Biochemist: The starting design is an antibody Fv against a nonstructural protein from Desulfovibrionaceae, possibly a single domain of it.

The target sequence is: MKYLIVEDFSGQAVPFIFPRRVDHVDMFEQLPYGKVLSAGYVELQPDGTFDCYGGNAELQLKADPQKDSALLKEAFRKRPDHH

The starting Fv is: VH: EVQLVESGGGLVQPGGSLRLSCAASGFTLGDYRMNWVRQAPGKGLEWVGEIKKEPSGYTTHYAESVKGRFTISRDDSKNSLYLQMNSLKTEDTAVYYCARTLVILDPGPNLFFSLDPWGQGTTVTVSS VL: DIVMTQTPLSLSVTPGQPASISCKSSQSLVDSKGFNRLNWVLQKPGQSPQRLIYEVSKRASGVPDRFSGSGSGTDFTLKISRVEAEDVGVYYCMQNLGLTTFGQGTKLEIK

The two are predicted to dock like this:
Amino acid sequence: MKYLIVEDFSGQAVPFIFPRRVDHVDMFEQLPYGKVLSAGYVELQPDGTFDCYGGNAELQLKADPQKDSALLKEAFRKRPDHH
Amino acid sequence: EVQLVESGGGLVQPGGSLRLSCAASGFTLGDYRMNWVRQAPGKGLEWVGEIKKEPSGYTTHYAESVKGRFTISRDDSKNSLYLQMNSLKTEDTAVYYCARTLVILDPGPNLFFSLDPWGQGTTVTVSS
Amino acid sequence: DIVMTQTPLSLSVTPGQPASISCKSSQSLVDSKGFNRLNWVLQKPGQSPQRLIYEVSKRASGVPDRFSGSGSGTDFTLKISRVEAEDVGVYYCMQNLGLTTFGQGTKLEIK
Repeated sequence: MKYLIVEDFSGQAVPFIFPRRVDHVDMFEQLPYGKVLSAGYVELQPDGTFDCYGGNAELQLKADPQKDSALLKEAFRKRPDHH
Repeated sequence: EVQLVESGGGLVQPGGSLRLSCAASGFTLGDYRMNWVRQAPGKGLEWVGEIKKEPSGYTTHYAESVKGRFTISRDDSKNSLYLQMNSLKTEDTAVYYCARTLVILDPGPNLFFSLDPWGQGTTVTVSS
Repeated sequence: DIVMTQTPLSLSVTPGQPASISCKSSQSLVDSKGFNRLNWVLQKPGQSPQRLIYEVSKRASGVPDRFSGSGSGTDFTLKISRVEAEDVGVYYCMQNLGLTTFGQGTKLEIK
């Protein structure tokens, strides 16, 4: 999988995950957001964590594995089991 | 330094074929969309076509004037771009440039696109 | 295809004087995010083309501030505030909203 992290107009980081066959630049051009913060590749691990790596040379961006993984984990967090 | 160098130009008769090469150095060709642009003697620039990257399936687009006769290909492992020209006509006489699509990441809300670098060009003459 | 029309096709300018080049497109160059996909390219005598201005008004690295671009939609202008001898060449507008197309070029010469 590939990912982008973009900044919305309020300054909030918004992550996107998409298939590897989709180009990072092509995906970003479809988004209404203005600024790319990070780009790279992601693997979902069996324990539910995200392994972010690589980058995009055309965009001159490198993945920030620790920061980007935390953003993806927060974006896809399950609800607490209190039911 | 980023650089593009074209080769393979020459004299060919109408109806003939020719293959141009473009060698990239100082950057990884596979990361970029690439273009061919030509310039007939004493005339302006004419875009010939583009080829996209591997994630986009190496999709190509051509100017109407060359569609069906010209084929753009690339070999990213050799850092090289190619233009196969078939059924050549006298109006194909030109200097042929390769050029990289440069993506400019600006702190604004958009990506900006330009052509940079350009090669030095290779001359194709189609004459009886 | 988007047709790009430049005027004039030739300029002869005394050094130190201003120059202005018009570029008109057959349709709006505004993209889905509201930005104009219009560039200017310079080809100096005996040289390959080189980028000059991107997105209407943004100068490429190393381009002097005497070059300025303006316009939107279908009408664009390149201005040189004080022409110098090194500015001789052919100026092309170029769009990349659709399949890339160029204007016919404007040849700038020194009197």

How does it sit?

Structural biologist: Every structure and binding effect here is computed, not measured. Numbering is sequential along each chain, and antibody residues carry a VH or VL label.

CDR-H3 supplies the hydrophobic contacts: VH Leu111 rests on target Phe28 and Leu59, VH Leu105 on Val36 and Leu61, and VH Phe113 on Val25 and Glu29. VH Lys53 forms salt bridges with target Asp23 and Glu58, as VL Arg37 does with Glu29. VL Lys33 hydrogen-bonds to the target backbone at Phe28 and Leu31.

Biochemist: What does VH p.Leu111Phe, in CDR-H3, do?

Structural biologist: It is predicted to weaken binding. Leucine fits against target Phe28 and Leu59, whereas the phenylalanine variant cannot be placed reliably. The larger, rigid ring may not fit, though there are no new contacts to confirm that. The starting design remains the current lead.

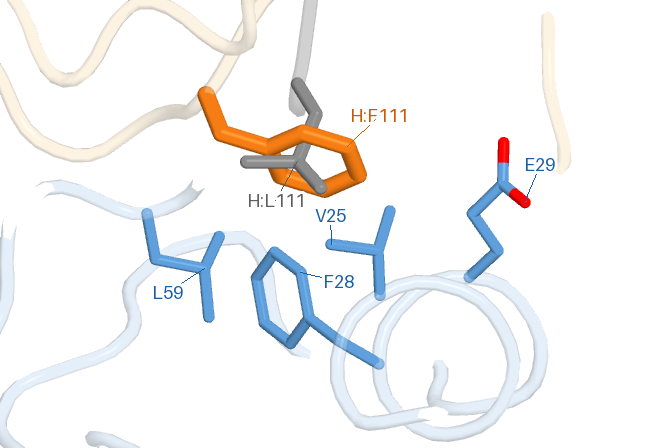
VH p.Leu111Phe, with the old side chain in gray, the new one in orange, and target Val25, Phe28, Glu29 and Leu59 in blue. In every panel, a dashed line is a polar contact in that particular model; the text goes by what most predictions agree on, which may be fewer bonds.

Biochemist: And VH p.Pro109Gly, in the same loop?

Structural biologist: This variant is predicted to bind far more tightly and becomes the current lead. Proline leans on target Gly34, while glycine makes a backbone-to-backbone hydrogen bond with Val36. Glycine has the amide hydrogen that proline lacks and much more conformational freedom, which probably lets the main chains meet. VH Leu111 also gains contact with target Val36, and VL Lys33 shifts its packing from Glu29 to Phe28 and Tyr33.

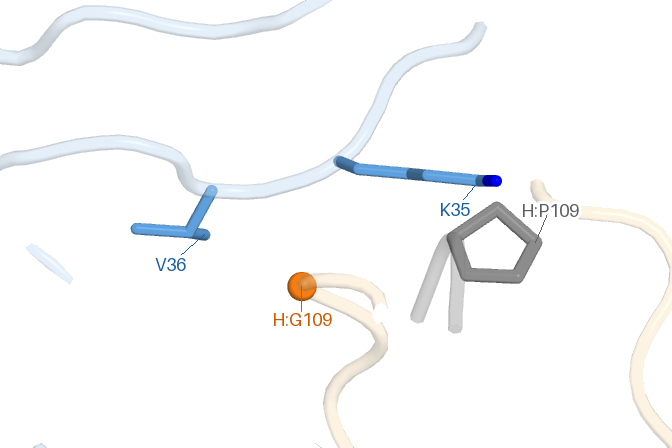
VH p.Pro109Gly beside target Lys35 and Val36, with the old binder laid onto the new pose.

Biochemist: What about VH p.Pro55Gly in CDR-H2, together with VH p.Asn110His and p.Phe113Tyr in CDR-H3?

Structural biologist: The set is predicted to strengthen binding, and all three are carried forward. VH Gly55 replaces proline's packing on target Asp23 with a hydrogen bond between backbones. VH His110 lies against target Lys35, which asparagine only grazes. VH Tyr113 keeps the ring contact with target Val25 and hydrogen-bonds to Glu29, a natural partner for its hydroxyl. Each is plausible as a gain, but their contributions cannot be separated.

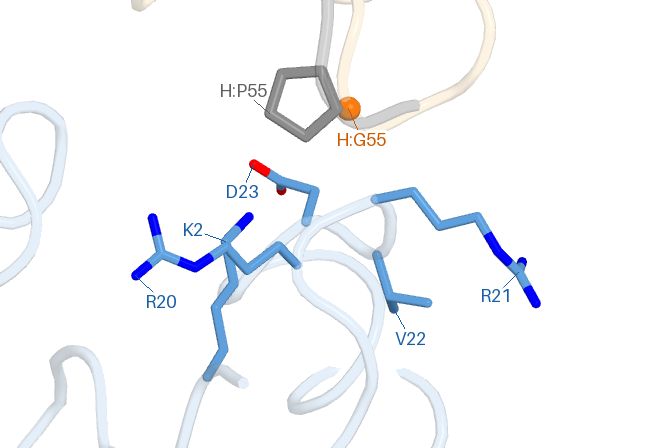
VH p.Pro55Gly near target Arg20, Arg21, Val22 and Asp23.

Biochemist: How does VH p.Ser114Thr fare?

Structural biologist: It scores about level with the current lead and is not kept. Neither serine nor threonine at this CDR-H3 position makes lasting contact with the target.

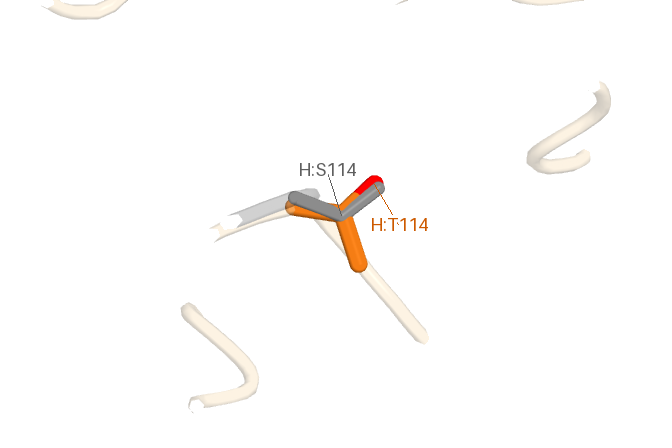
VH p.Ser114Thr, with no target residue close enough to be drawn.

Biochemist: And VH p.Pro107Ser with VL p.Gly98Ser?

Structural biologist: Predicted binding is essentially unchanged, so the current lead stays. These positions, in CDR-H3 and CDR-L3, have no consistent target partner before or after substitution.

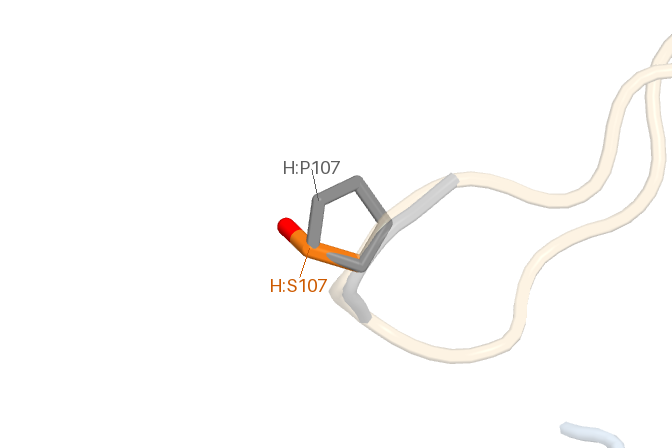
VH p.Pro107Ser, with no target residue within drawing range.

Biochemist: What happens with VH p.Gly55Pro plus VL p.Lys33His, in CDR-L1?

Structural biologist: The pair scores below the current lead and is dropped. Restoring proline turns the backbone hydrogen bond with target Asp23 back into simple packing. Histidine retains lysine's bonds to the target backbone at Leu31 and Tyr33 and touches Phe28, Glu29 and Gly34, but loses the backbone bond at Phe28. Either loss could be responsible.

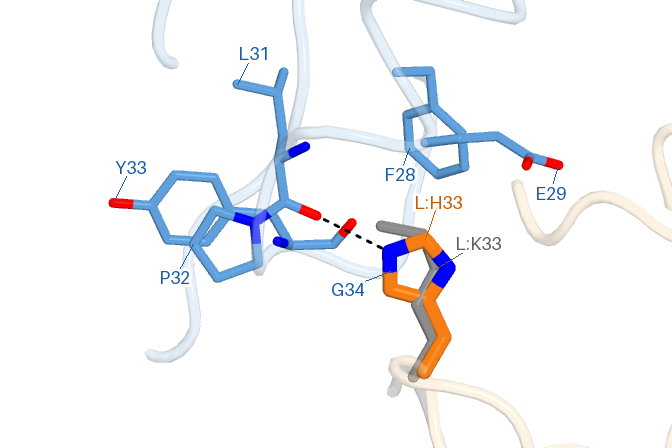
VL p.Lys33His with target Phe28, Glu29 and Leu31 through Gly34.

Biochemist: What about VH p.Ser114Thr combined with VL p.Leu97Val, in CDR-L3?

Structural biologist: This variant is predicted to bind more tightly and becomes the current lead. Neither position holds a target contact, before or after. Elsewhere, VH Arg33 takes over the salt bridge to target Glu29 from VL Arg37, VH Lys53 adds packing against Asp23, and VH Val103 reaches Leu59.

That suggests an indirect adjustment of the loops, although the contacts do not show how. Since the threonine alone makes no clear difference, the gain may come from the valine or from the combination.

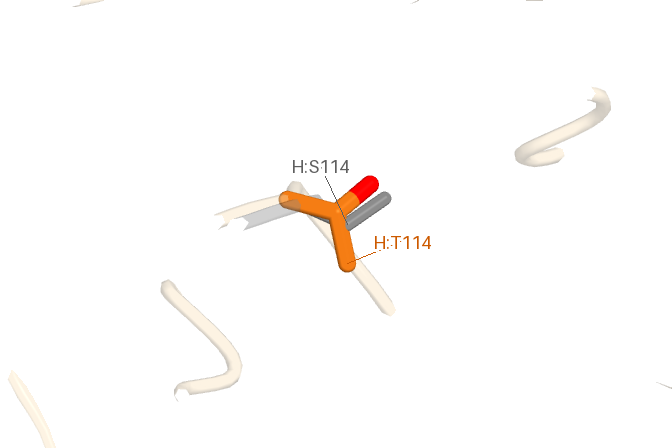
VH p.Ser114Thr, with no target residue near enough to appear.

Biochemist: What does VH p.Gly109Ile do?

Structural biologist: It is predicted to weaken binding greatly and is rejected. The backbone hydrogen bond to target Val36 disappears, and isoleucine only brushes Gly34, Lys35 and Val36. Its branched side chain probably holds the main chains apart. The VH Arg33 bridge to target Glu29 and some packing by VH Lys53 and VH Val103 also go, and new packing by VH Asp31 and VH Tyr113 evidently does not compensate.

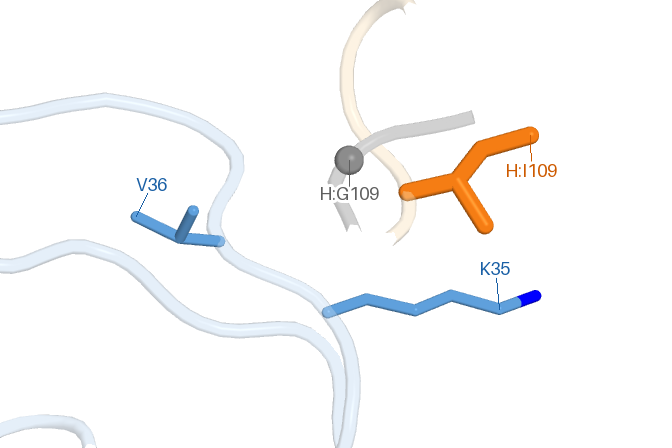
VH p.Gly109Ile beside target Lys35 and Val36.

Biochemist: And VH p.Leu105Trp and p.Gly109Ile with VL p.Phe35Tyr?

Structural biologist: That variant scores far below the current lead, which stays. No dependable bound arrangement emerges. In the lead, VH Leu105 rests on target Leu61 and VH Gly109 bonds to Val36, while VL Phe35 in CDR-L1 has no stable contact. The isoleucine is costly by itself, so this says little about the tryptophan or tyrosine.

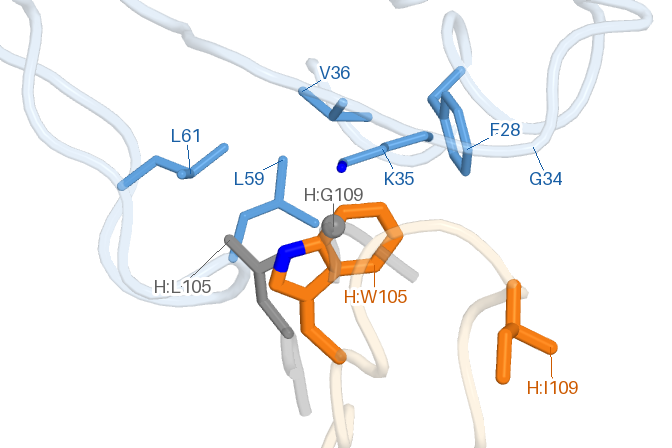
VH p.Leu105Trp and p.Gly109Ile among target Phe28, Gly34, Lys35, Val36, Leu59 and Leu61.

Biochemist: How about VH p.Asp31Phe and p.Tyr32Glu in CDR-H1, with VH p.Gly55Ile?

Structural biologist: The variant is predicted to bind far more weakly, and none of these is kept. VH Glu32 puts a negative charge beside target Glu58, where tyrosine provides packing, so repulsion is likely. VH Ile55 touches target Arg21, Val22 and Asp23 but gives up the backbone hydrogen bond. VH Phe31, like the aspartate, hardly reaches the target. The charge and the lost bond are both suspects, but neither is isolated.

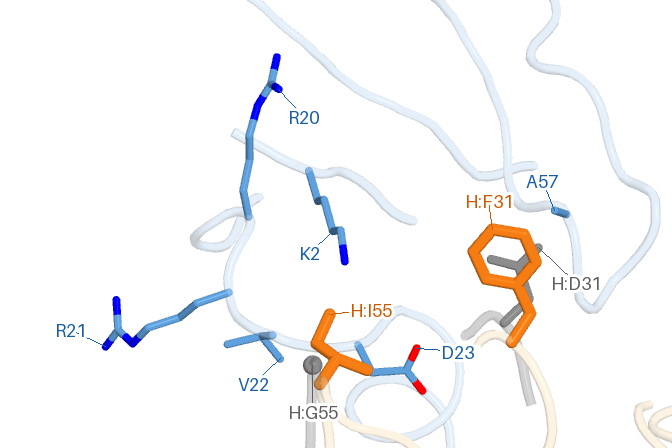
VH p.Gly55Ile and p.Asp31Phe with target Arg21, Val22, Asp23 and Ala57.

Biochemist: What comes of VH p.Leu111Ile with VL p.Lys33Val?

Structural biologist: Together they are predicted to weaken binding sharply, leaving the current lead in place. Isoleucine keeps contact with target Phe28, Val36 and Leu59 but misses Val25. Valine sits against target Tyr33 and Gly34, yet has no side-chain donor to replace lysine's hydrogen bonds to the backbone. That looks like the larger loss, though both substitutions may contribute.

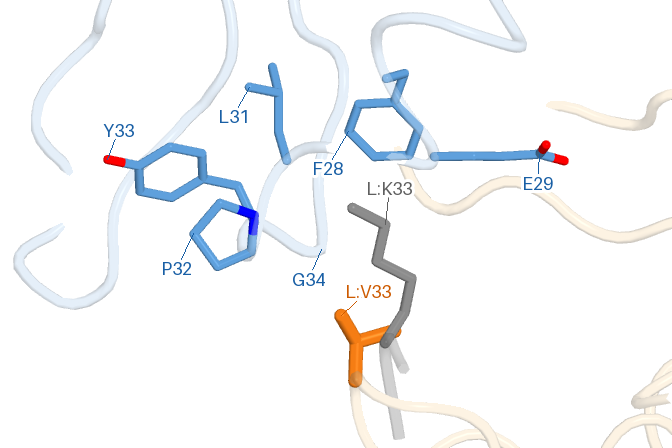
VL p.Lys33Val next to target Phe28, Glu29 and Leu31 through Gly34.

Biochemist: And VH p.Ser56Tyr, in CDR-H2?

Structural biologist: It scores about the same as the current lead, so serine stays. Serine hydrogen-bonds to target Asp26. Tyrosine lies across Asp23 and Asp26 and bonds to Glu29 and the Asp26 backbone, but neighbouring VH Gly55 loses its bond to Asp23. The gains and losses may simply cancel.

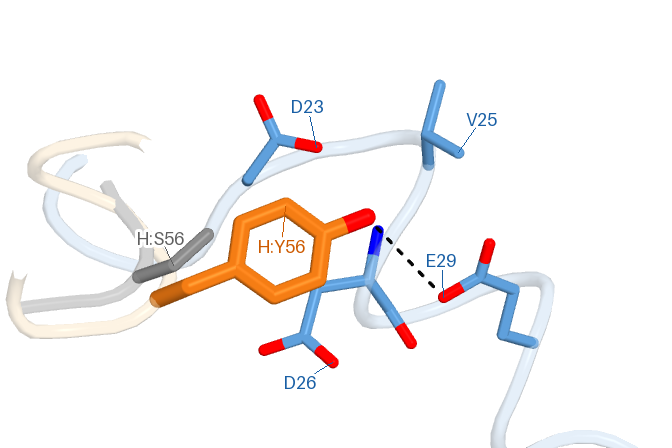
VH p.Ser56Tyr with target Asp23, Val25, Asp26 and Glu29.

Biochemist: What about VH p.Asp31Asn, p.Ser56His and p.Gly109Ile together?

Structural biologist: This variant is predicted to bind much more weakly and is discarded. It yields no trustworthy pose, so its contacts are unknown. In the lead, VH Asp31 only skims the target, while VH Ser56 and VH Gly109 hydrogen-bond to Asp26 and Val36, respectively. The isoleucine could account for the drop, leaving the other substitutions unresolved.

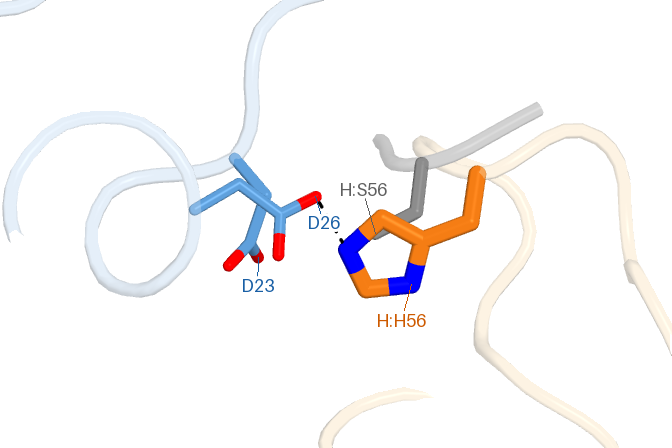
VH p.Ser56His beside target Asp23 and Asp26.

Biochemist: How does VH p.Val103Tyr, in CDR-H3, fare with VL p.Lys33Val?

Structural biologist: The pair scores far below the current lead and is not kept. Tyrosine stays on target Glu58 but trades Leu59 for Val25, and VH Leu111 loses Val36, perhaps because the ring disturbs the loop's fit. VL Val33 touches only target Gly34, again without lysine's hydrogen bonds. Valine is common to both poorly scoring pairs, which implicates it without proving the point.

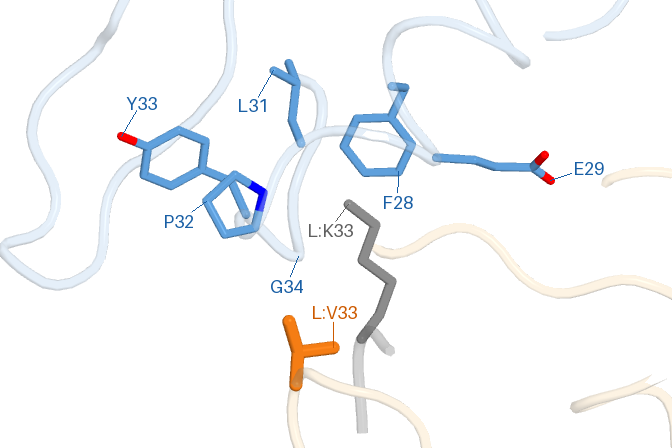
VL p.Lys33Val facing target Phe28, Glu29 and Leu31 through Gly34.

Biochemist: And VH p.Gly109Val?

Structural biologist: It is predicted to weaken binding greatly, so glycine stays. Valine loses the backbone bond to target Val36 and merely grazes Gly34 and Lys35. VH His110 comes off target Lys35, VH Val103 leaves Leu59, and the Glu29 salt bridge passes back to VL Arg37. Proline, isoleucine and valine all lack glycine's hydrogen bond, suggesting that this close approach needs a small, flexible residue.

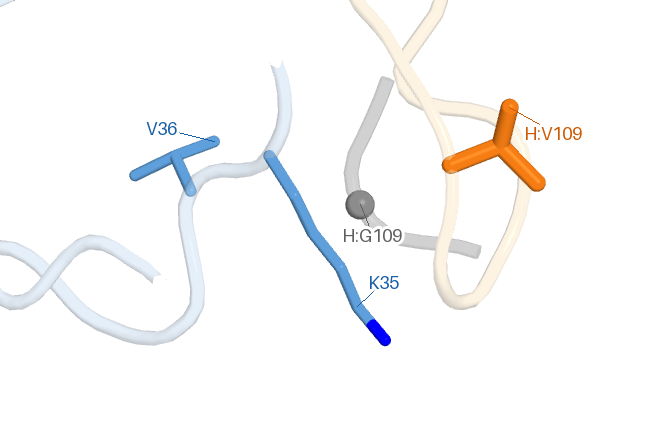
VH p.Gly109Val beside target Lys35 and Val36.

Biochemist: What do VH p.Lys53Tyr, in CDR-H2, and VL p.Lys33Phe do?

Structural biologist: The variant is predicted to bind far more weakly, and the current lead stands. Its position on the target is too uncertain to read contacts from. Tyrosine cannot reproduce the VH Lys53 salt bridges to target Asp23 and Glu58, and a phenylalanine side chain cannot donate the hydrogen bonds of VL Lys33. Either could explain the result.

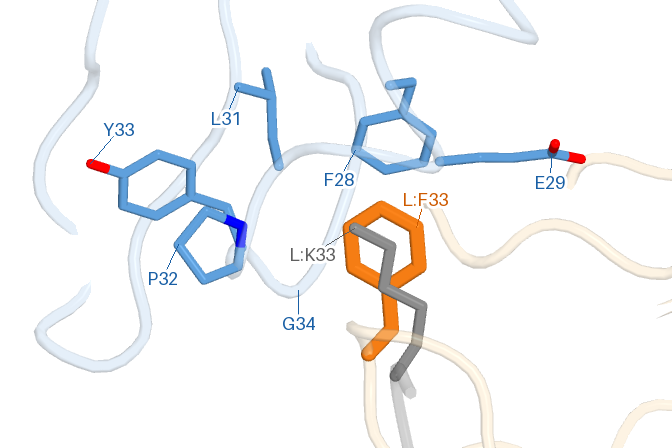
VL p.Lys33Phe with target Phe28, Glu29 and Leu31 through Gly34.

Biochemist: Which design is best overall?

Structural biologist: The one carrying VH p.Pro55Gly, p.Pro109Gly, p.Asn110His, p.Phe113Tyr and p.Ser114Thr, plus VL p.Leu97Val. It is predicted to bind far more tightly than the starting design, with a confidently modelled interface.

Its sequence is: VH: EVQLVESGGGLVQPGGSLRLSCAASGFTLGDYRMNWVRQAPGKGLEWVGEIKKEGSGYTTHYAESVKGRFTISRDDSKNSLYLQMNSLKTEDTAVYYCARTLVILDPGGHLFYTLDPWGQGTTVTVSS VL: DIVMTQTPLSLSVTPGQPASISCKSSQSLVDSKGFNRLNWVLQKPGQSPQRLIYEVSKRASGVPDRFSGSGSGTDFTLKISRVEAEDVGVYYCMQNVGLTTFGQGTKLEIK

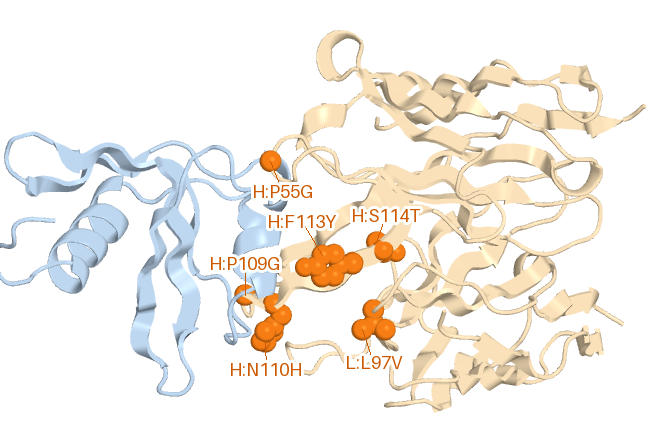
The whole final complex, with the target in pale blue, the binder in pale orange and side chains that differ from the start as orange spheres.

Biochemist: So what does this target want from a binder?

Structural biologist: The predictions favor hydrogen bonds to the backbone of its loops. The clearest case is VH Gly109, pairing with target Val36. VH Gly55 does likewise at Asp23, and the long donor side chain of VL Lys33 reaches the backbone of Phe28, Leu31 and Tyr33, although support for those two comes from combined substitutions.

They also favor aliphatic side chains on the hydrophobic patch: VH Leu111 against target Val25, Phe28, Val36 and Leu59, with VH Val103 on Leu59 and VH Leu105 on Leu61. The acidic residues are met by positive charges and hydroxyls: VH Lys53 at target Asp23 and Glu58, VH Arg33 at Asp26 and Glu29, VH Ser56 at Asp26, and VH Tyr113 at Glu29. VH Tyr32 and VH His110 add packing against target Glu58 and Lys35, respectively.

The predictions argue against proline or beta-branched residues at VH 109 and phenylalanine at VH 111. Less certainly, they disfavor an acidic side chain beside target Glu58, replacing VH Lys53 or VL Lys33, and trading a backbone hydrogen bond for extra packing.